Side-chain changes in a minibinder against a Bacillus helix-turn-helix protein

Target, a helix-turn-helix protein from Bacillus: MIDIEKYLVERIAERCKKLRLDLGIPMEKISDKSAVSRIENMKIPKSGNFITETVVMDYVNLFDKSLEEIIFGGWANAQVPF

Starting binder: DDDDEEDIEALIFELFREAAEEFIEENPDEDDPEDLGRAVLRKIRRRFGDDDDDDDDGDLGRFLIRILAIVAARVLAERRRRRR

Computed backbone of the complex, before any changes:
Amino acid sequence: MIDIEKYLVERIAERCKKLRLDLGIPMEKISDKSAVSRIENMKIPKSGNFITETVVMDYVNLFDKSLEEIIFGGWANAQVPF
Amino acid sequence: DDDDEEDIEALIFELFREAAEEFIEENPDEDDPEDLGRAVLRKIRRRFGDDDDDDDDGDLGRFLIRILAIVAARVLAERRRRRR
Repeated sequence: MIDIEKYLVERIAERCKKLRLDLGIPMEKISDKSAVSRIENMKIPKSGNFITETVVMDYVNLFDKSLEEIIFGGWANAQVPF
Repeated sequence: DDDDEEDIEALIFELFREAAEEFIEENPDEDDPEDLGRAVLRKIRRRFGDDDDDDDDGDLGRFLIRILAIVAARVLAERRRRRR
């Protein structure tokens, strides 16, 4: 039995981190440094807002990737998303 | 087993689409993307053998619901635009 929740979160974190490292830019160039670190390193606080739409959209806008591609993977662009 | 990571993620995307269609049909007046995100995660959990669907309070589950809600908001807005 696969831990699907961990798998998906790790894949999202890996994709976000790879995008940033491929450009060679620091976290604060994308969005709030703490928020970027939470996504890329799977830091899930016990309470409060740890992921915001703003941070995810900052990745989308900076790297010219679709939101679906970041969340579901690169194959999602080959499908009709909606 | 053997398949590469794309097979699992492709299945997850299909589950998202199915859950979104079902959610919109069952809740035509509802536009809360977090509720759709929860429905998607529930469908994912059931597909992969987890039949305990009332505990979405794990840290990873909360992460996923928030992320899925972002996509869900766009889907709900798009579906409303098409239906008028």

All structures and binding outcomes here were predicted by computer, and none was measured in an experiment.

The first design put aspartate in place of Glu9 in the binder's first helix and arginine in place of Ile70 in its third. Computed binding went up. The shorter acid kept the salt bridges to target Arg11 and Arg15, left Trp75 and gained a hydrogen bond to Tyr7. Arg70 still lay against target Leu67 but also formed a salt bridge with Glu53, which isoleucine cannot do. Either gain may have helped, and this design became the parent.

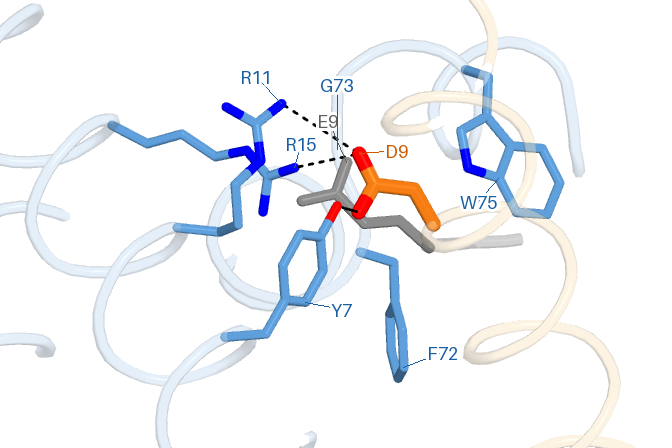
Aspartate in place of binder Glu9 near target Tyr7, Arg11 and Arg15, with the old side chain gray, the new one orange and target residues blue. These views use one predicted model apiece and draw its polar contacts as dashes; the description keeps to bonds found in a majority of the models.

The next design had tryptophan in place of Ala10, threonine in place of Arg17 and glutamine in place of Leu60. Computed binding held level, and the parent was kept. In the first helix, Trp10 met target Trp75 just as alanine had, while Thr17 lost Phe82. In the third, Gln60 retained target Val9 but gave up Glu5, Lys6 and Phe50, a loss that was evidently tolerable in this combination.

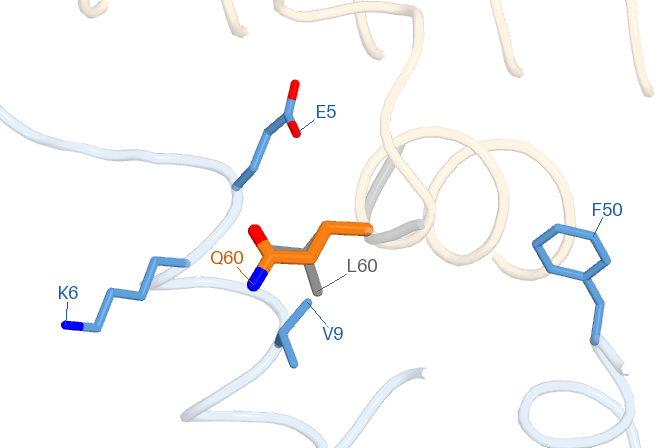
Glutamine in place of binder Leu60, with target Glu5, Lys6, Val9 and Phe50.

With asparagine in place of Asp2, tyrosine in place of Phe13 and proline in place of Asp59, computed binding rose. Position 2 made no lasting contact in either form. Tyr13 stayed against target Phe72 and Trp75, trading Gln79 for Ala76. Pro59, early in the third helix, added target Pro45 to its contact with Phe50, and a nonpolar ring plausibly suited those neighbors better than an acid. All three changes passed into the new parent.

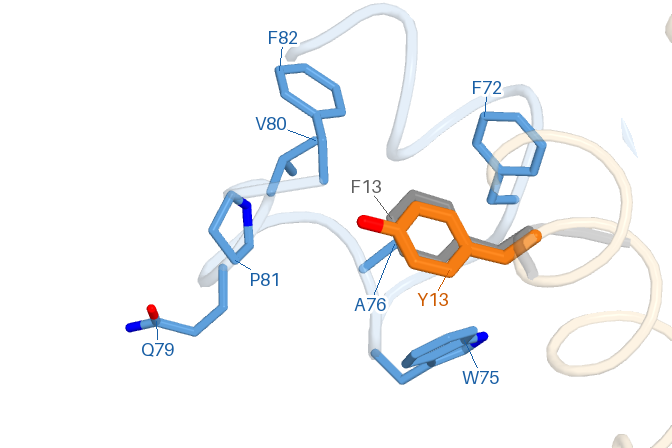
Tyrosine in place of binder Phe13, near target Phe72, Trp75, Ala76 and Gln79.

Leucine in place of Glu6, tyrosine in place of Asp9 and isoleucine in place of Pro59 sent computed binding sharply down. Position 6 remained clear of the target. Tyr9 leaned on target Trp75 but had no charge to offer Arg11 and Arg15, and Ile59 left Pro45 and Phe50, only grazing Ile51. The binder shifted, perhaps because two footholds had gone together. The changes were dropped.

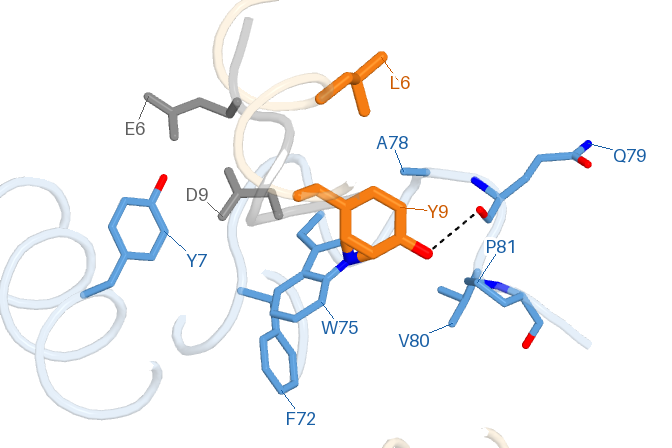
Tyrosine in place of binder Asp9 and leucine in place of Glu6, with target Tyr7, Phe72 and Trp75.

Three changes in the third helix followed: histidine in place of Gly61, glutamate in place of Leu68 and aspartate in place of Glu78. Computed binding fell far below the parent's. His61, like glycine, only brushed target Glu5, while the new acids lost faint contacts with Ile71, Phe72 and Phe82. These small losses hardly explain the result, though a charge beside a nonpolar patch may have been costly. The binder moved, its Ile44 leaving target Ile4 and Leu8, and the design was set aside.

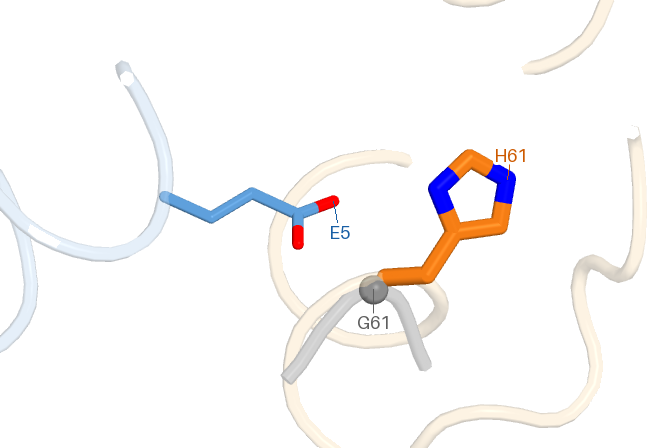
Histidine in place of binder Gly61, beside target Glu5.

Asparagine in place of Glu5, arginine in place of Ala10 and asparagine in place of Asp50 raised computed binding. Binder Asp50, in a loop, had sat near the like charge of target Glu5. The neutral amide removed that opposition, hydrogen-bonded to the backbone of Ile2 and Ile4, and lay against Ile4. Binder Asn5 gained a backbone hydrogen bond with target Tyr7 and contact with Arg11, while Arg10 stayed on Trp75. The loop offered the clearest chemical explanation, though it was not changed alone. This design became the parent.

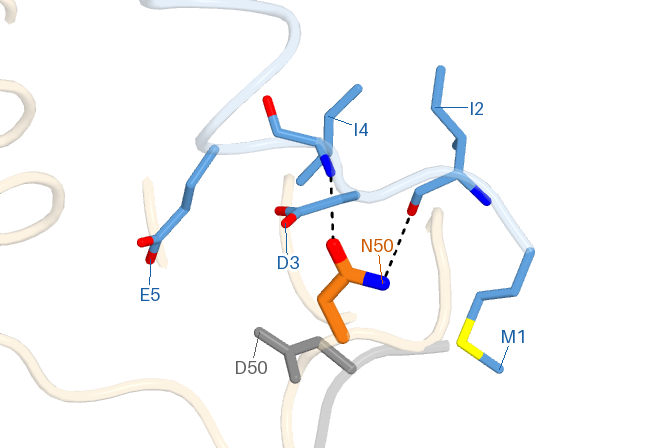
Asparagine in place of binder Asp50, beside target Met1 through Glu5.

A design with phenylalanine in place of Tyr13, valine in place of Arg17 and leucine in place of Ile67 left computed binding about the same. Phe13 held target Phe72, Ala76 and Gln79, suggesting that the hydroxyl was dispensable. Val17 lost Phe82 and a hydrogen bond to the backbone of Val80. In the third helix, the new leucine lost target Ile12 but kept Glu53, Val56, Leu67 and Ile71. The parent stayed.

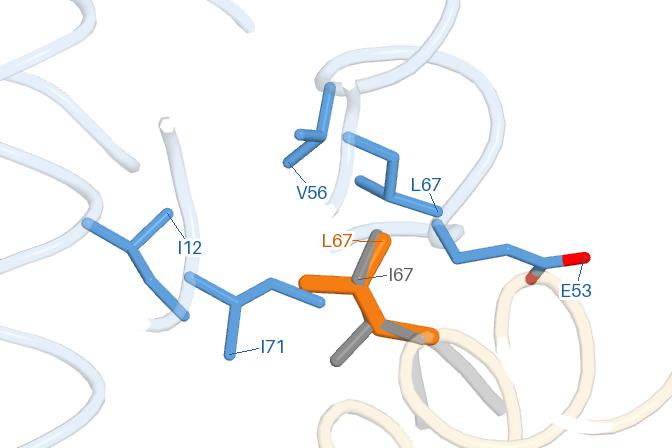
Leucine in place of binder Ile67, with target Ile12, Glu53, Val56, Leu67 and Ile71.

Next came valine in place of Asn5, isoleucine in place of Leu41 and isoleucine in place of Arg70. Computed binding went down steeply. Val5 preserved the bond to target Tyr7, as a backbone interaction allows, and Ile41 in the second helix lost only a glancing touch on Glu5. Ile70 kept target Leu67 but surrendered Met57 and the salt bridge to Glu53, and the binder shifted. The lost charge was a likely contributor, consistent with the first design. Nothing was carried forward.

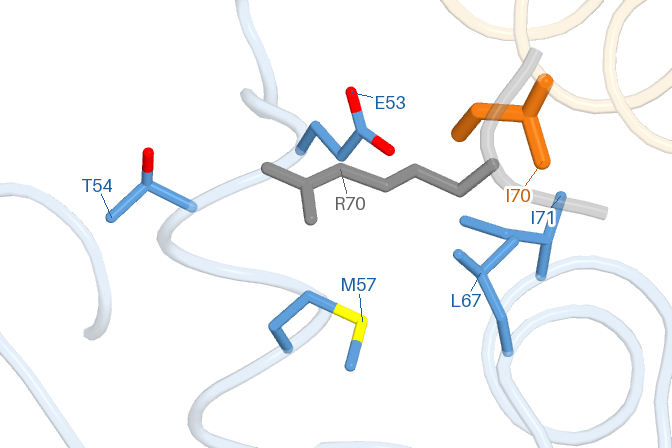
Isoleucine in place of binder Arg70, near target Glu53, Met57 and Leu67.

When the binder carried phenylalanine in place of Arg17, leucine in place of Phe48 and valine in place of Leu60, computed binding went down. Phe17 made no lasting contact. Leu48, in the second helix, formed a backbone hydrogen bond with target Ile2 but no longer covered Ile2 and Ile4 as the ring had. The shorter Val60 lost target Lys6 and Phe50. Position 60 had already tolerated glutamine, which cast more suspicion on position 48. The parent was retained.

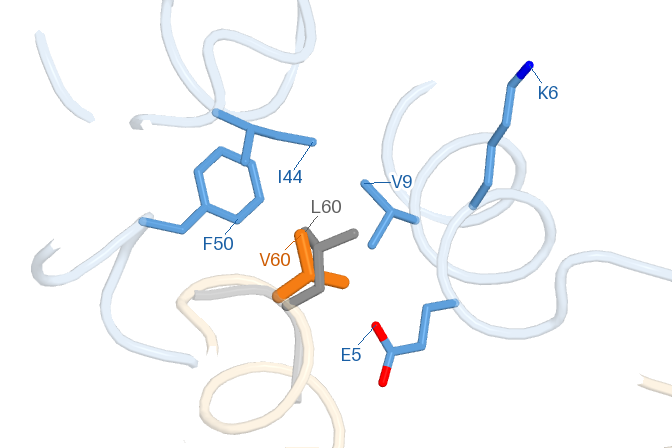
Valine in place of binder Leu60, with target Glu5, Lys6, Val9, Ile44 and Phe50.

Leucine in place of Ile12, threonine in place of Phe16 and alanine in place of Asp54 made little difference to computed binding. Leu12, similar in size and character to isoleucine, reached the same target residues, Ile4, Tyr7, Leu8 and Phe72. Thr16 kept Phe72 but lost Phe82. Ala54 removed a loop charge near target Glu5, but binder Asp9 also lost its bridge to Arg11, so gains and losses may have canceled. The parent stood.

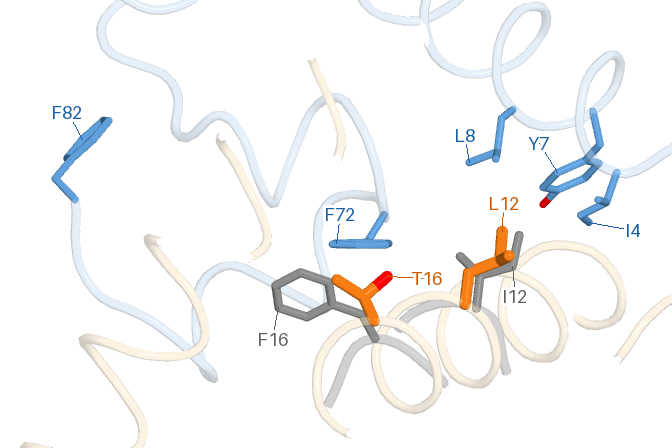
Leucine in place of binder Ile12 and threonine in place of Phe16, with target Ile4, Tyr7, Leu8, Phe72 and Phe82.

With alanine in place of Asp9, arginine in place of Leu60 and lysine in place of Arg66, computed binding dropped heavily. The binder could not be placed with confidence, so its new contacts were unknown. Alanine could not have maintained the bridges to target Arg11 and Arg15, and Arg60 brought a charge to a site bordered by Val9, Ile44 and Phe50. Lysine at least preserved the charge that had paired with target Glu53. The design was discarded.

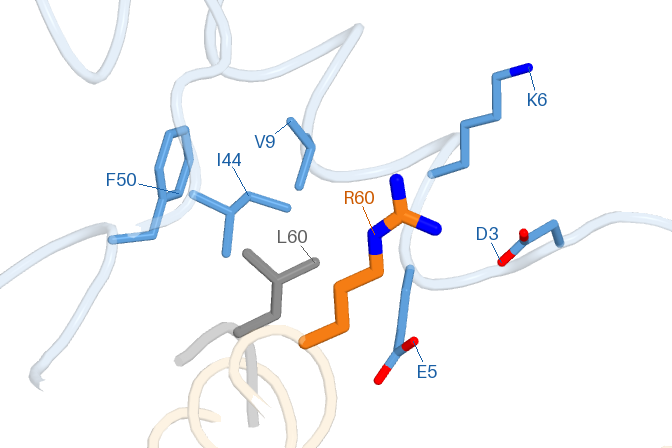
Arginine in place of binder Leu60, with target Glu5, Lys6, Val9, Ile44 and Phe50.

Another design combined leucine in place of Phe16, arginine in place of Phe48 and alanine in place of Glu78. Computed binding went down a long way. Arg48 formed salt bridges with target Asp3 and Glu5 but abandoned Ile2 and Ile4. Leu16 kept target Phe72, while it and Ala78 both lost Phe82. Since threonine had been tolerated at 16, the likelier reading was that exposed ion pairs made a poor substitute for an aromatic ring on nonpolar surface. The parent remained.

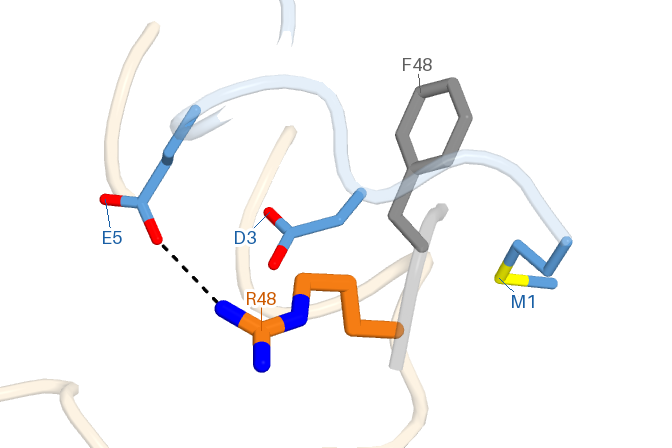
Arginine in place of binder Phe48 near target Met1, Asp3 and Glu5, with the old binder laid onto the new pose.

Computed binding barely moved with leucine in place of Tyr13, lysine in place of Asp54 and aspartate in place of Arg62. Leu13 kept target Phe72 and Ala76 but not Trp75 or Gln79, suggesting that nonpolar bulk could do much of the ring's work. Lys54 removed the like charge near target Glu5 without pairing with it, and Asp62 in the third helix lost a hydrogen bond to Asn49. These changes were not adopted.

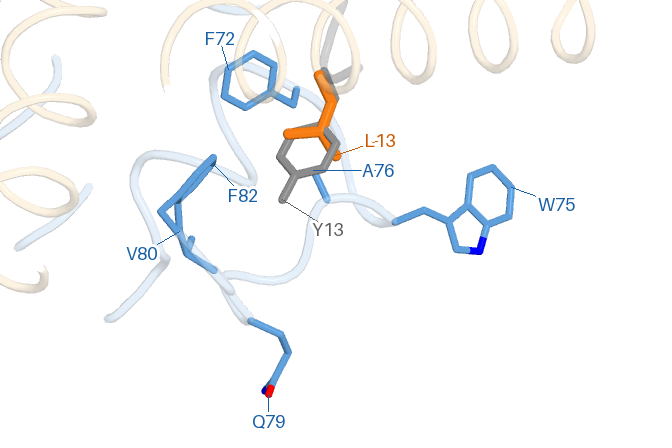
Leucine in place of binder Tyr13, near target Phe72, Trp75, Ala76 and Gln79.

Arginine in place of Phe48, now with isoleucine in place of Asn50 and proline in place of Glu78, lowered computed binding. Arg48 again traded target Ile2 and Ile4 for bridges to Asp3 and Glu5. Ile50, lacking a side-chain amide, lost the hydrogen bonds to the target backbone, so both holds on the target's first residues had gone. Pro78 made no lasting contact and may also have strained its helix. The parent was kept.

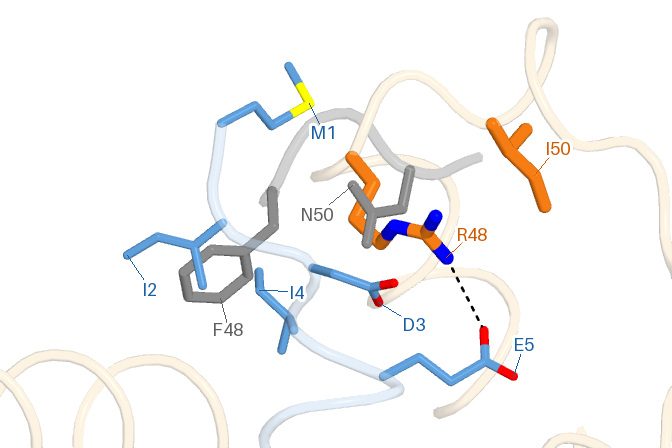
Arginine in place of binder Phe48 and isoleucine in place of Asn50, beside target Met1 through Glu5.

The following design had alanine in place of Arg10, valine in place of Arg17 and leucine in place of Ile67. Computed binding was essentially unchanged, as was the choice of parent. Ala10 still touched target Trp75, suggesting that arginine had not been crucial to the earlier rise. Val17 exchanged target Val80 and Phe82 for Pro81, and the leucine again kept all its predecessor's partners except target Ile12.

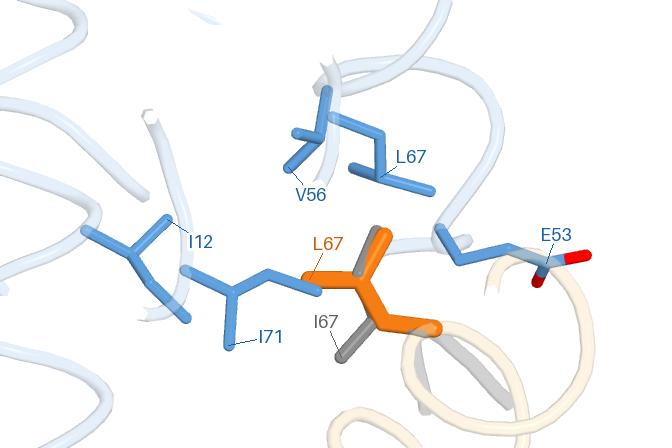
Leucine in place of binder Ile67, among target Ile12, Val56, Leu67 and Ile71.

Leucine in place of both Arg66 and Ile67, neighbors in the third helix, moved computed binding neither up nor down appreciably. Position 67 behaved as before. Leu66 rested against target Glu53 without a salt bridge, which may have mattered little because binder Arg70 still paired with that acid. The parent carried on.

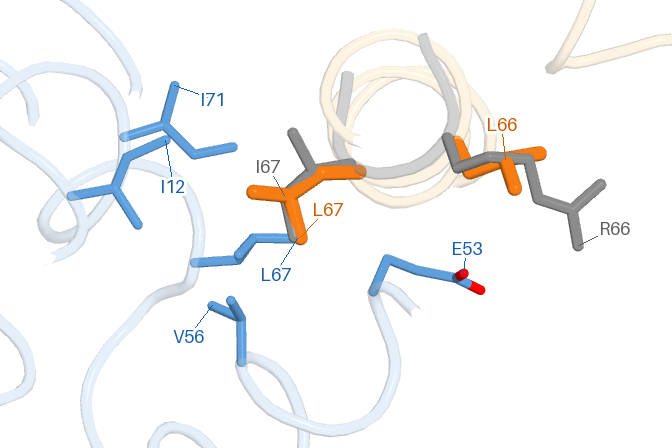
Leucine in place of binder Arg66 and Ile67, near target Glu53, Val56, Leu67 and Ile71.

With leucine in place of Phe48 and asparagine in place of Arg74, computed binding declined. Leu48 reached target Ile4 but not Ile2, and nearby Asn50 of the binder lost its hydrogen bonds to both, as though the ring had helped hold that segment in position. Asn74, in the third helix, gave up a salt bridge to target Glu68. Either loss could have been responsible, and neither change was kept.

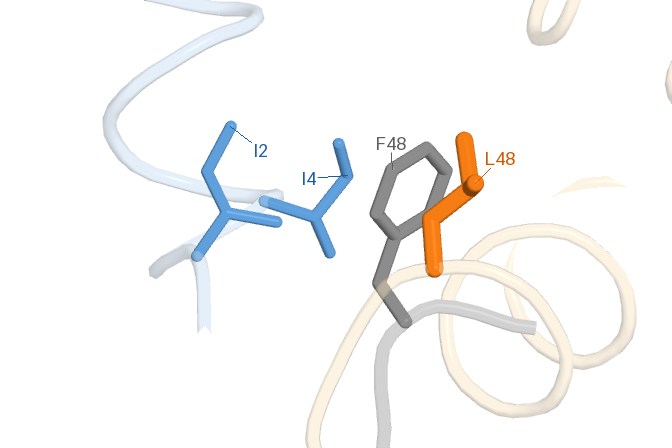
Leucine in place of binder Phe48, with target Ile2 and Ile4.

Histidine in place of Leu41 and asparagine in place of Ile67 brought a large fall in computed binding. His41 gained a hydrogen bond to target Glu5. Asn67, however, kept only target Ile71, losing Ile12, Glu53, Val56 and Leu67. A small polar amide probably suited this mostly nonpolar site poorly, whereas leucine had served, although histidine could also have disturbed the second helix. The design was dropped.

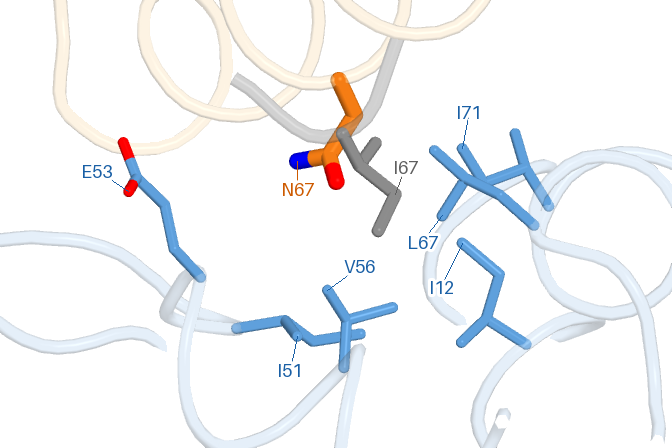
Asparagine in place of binder Ile67, with target Ile12, Val56, Leu67 and Ile71.

Isoleucine in place of Arg10, alanine in place of Ile12 and threonine in place of Phe16, all in the first helix, left computed binding near the parent's. Ile10 stayed on target Trp75. Ala12 retained Phe72 but lost Ile4, Tyr7 and Leu8, and Thr16 merely skimmed Phe72. The contacts did not explain why shedding so much nonpolar surface cost so little. The parent was not replaced.

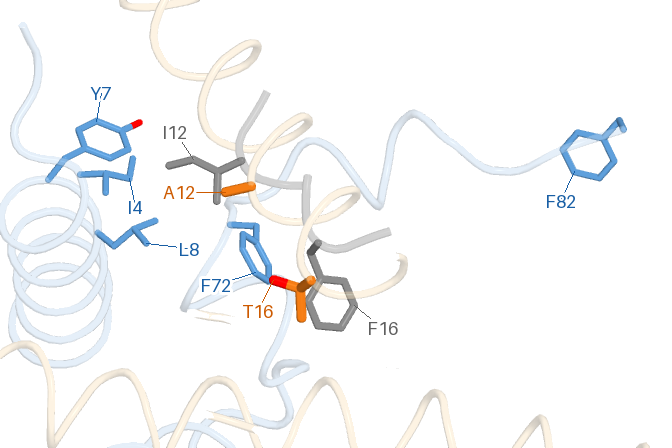
Alanine in place of binder Ile12 and threonine in place of Phe16, with target Ile4, Tyr7, Leu8, Phe72 and Phe82.

The best design overall was the sixth, which differed from the start in carrying Asn2, Asn5, Asp9, Arg10, Tyr13, Asn50, Pro59 and Arg70. Its computed binding was far higher than the starting binder's, and its interface was predicted with confidence.

Final binder: DNDDNEDIDRLIYELFREAAEEFIEENPDEDDPEDLGRAVLRKIRRRFGNDDDDDDDGPLGRFLIRILARVAARVLAERRRRRR

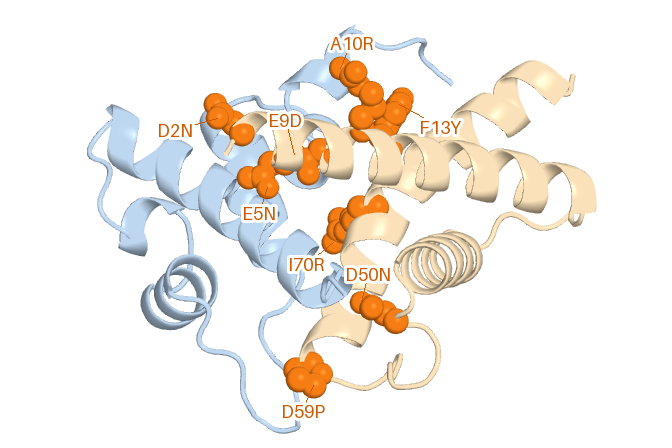
The final complex, with the target pale blue, the binder pale orange and side chains that differ from the start as orange spheres.

The predictions favored a binder with nonpolar side chains on the target's nonpolar patches and complementary charges beside them. That meant phenylalanine at binder position 48 over target Ile2 and Ile4, a neutral amide at 50 to bond with their backbone, and isoleucine or leucine at 67 against target Val56, Leu67 and Ile71. It also meant an acid at 9 for target Arg15 and Arg11, arginine at 70 for Glu53, and possibly arginine at 74 for Glu68. Proline at 59 suited target Pro45 and Phe50, and 13 accepted an aromatic ring or leucine against Phe72. Binder positions 10, 12, 16, 17, 54, 62 and 66 appeared more forgiving.

The predictions argued against removing the charge at 9 or 70, replacing the ring at 48 even to gain salt bridges, or putting a polar group at 67 or arginine at 60. Changes at 41 and 78 also appeared only in designs with lower computed binding. Because every design carried more than one change, each of these preferences remained an inference.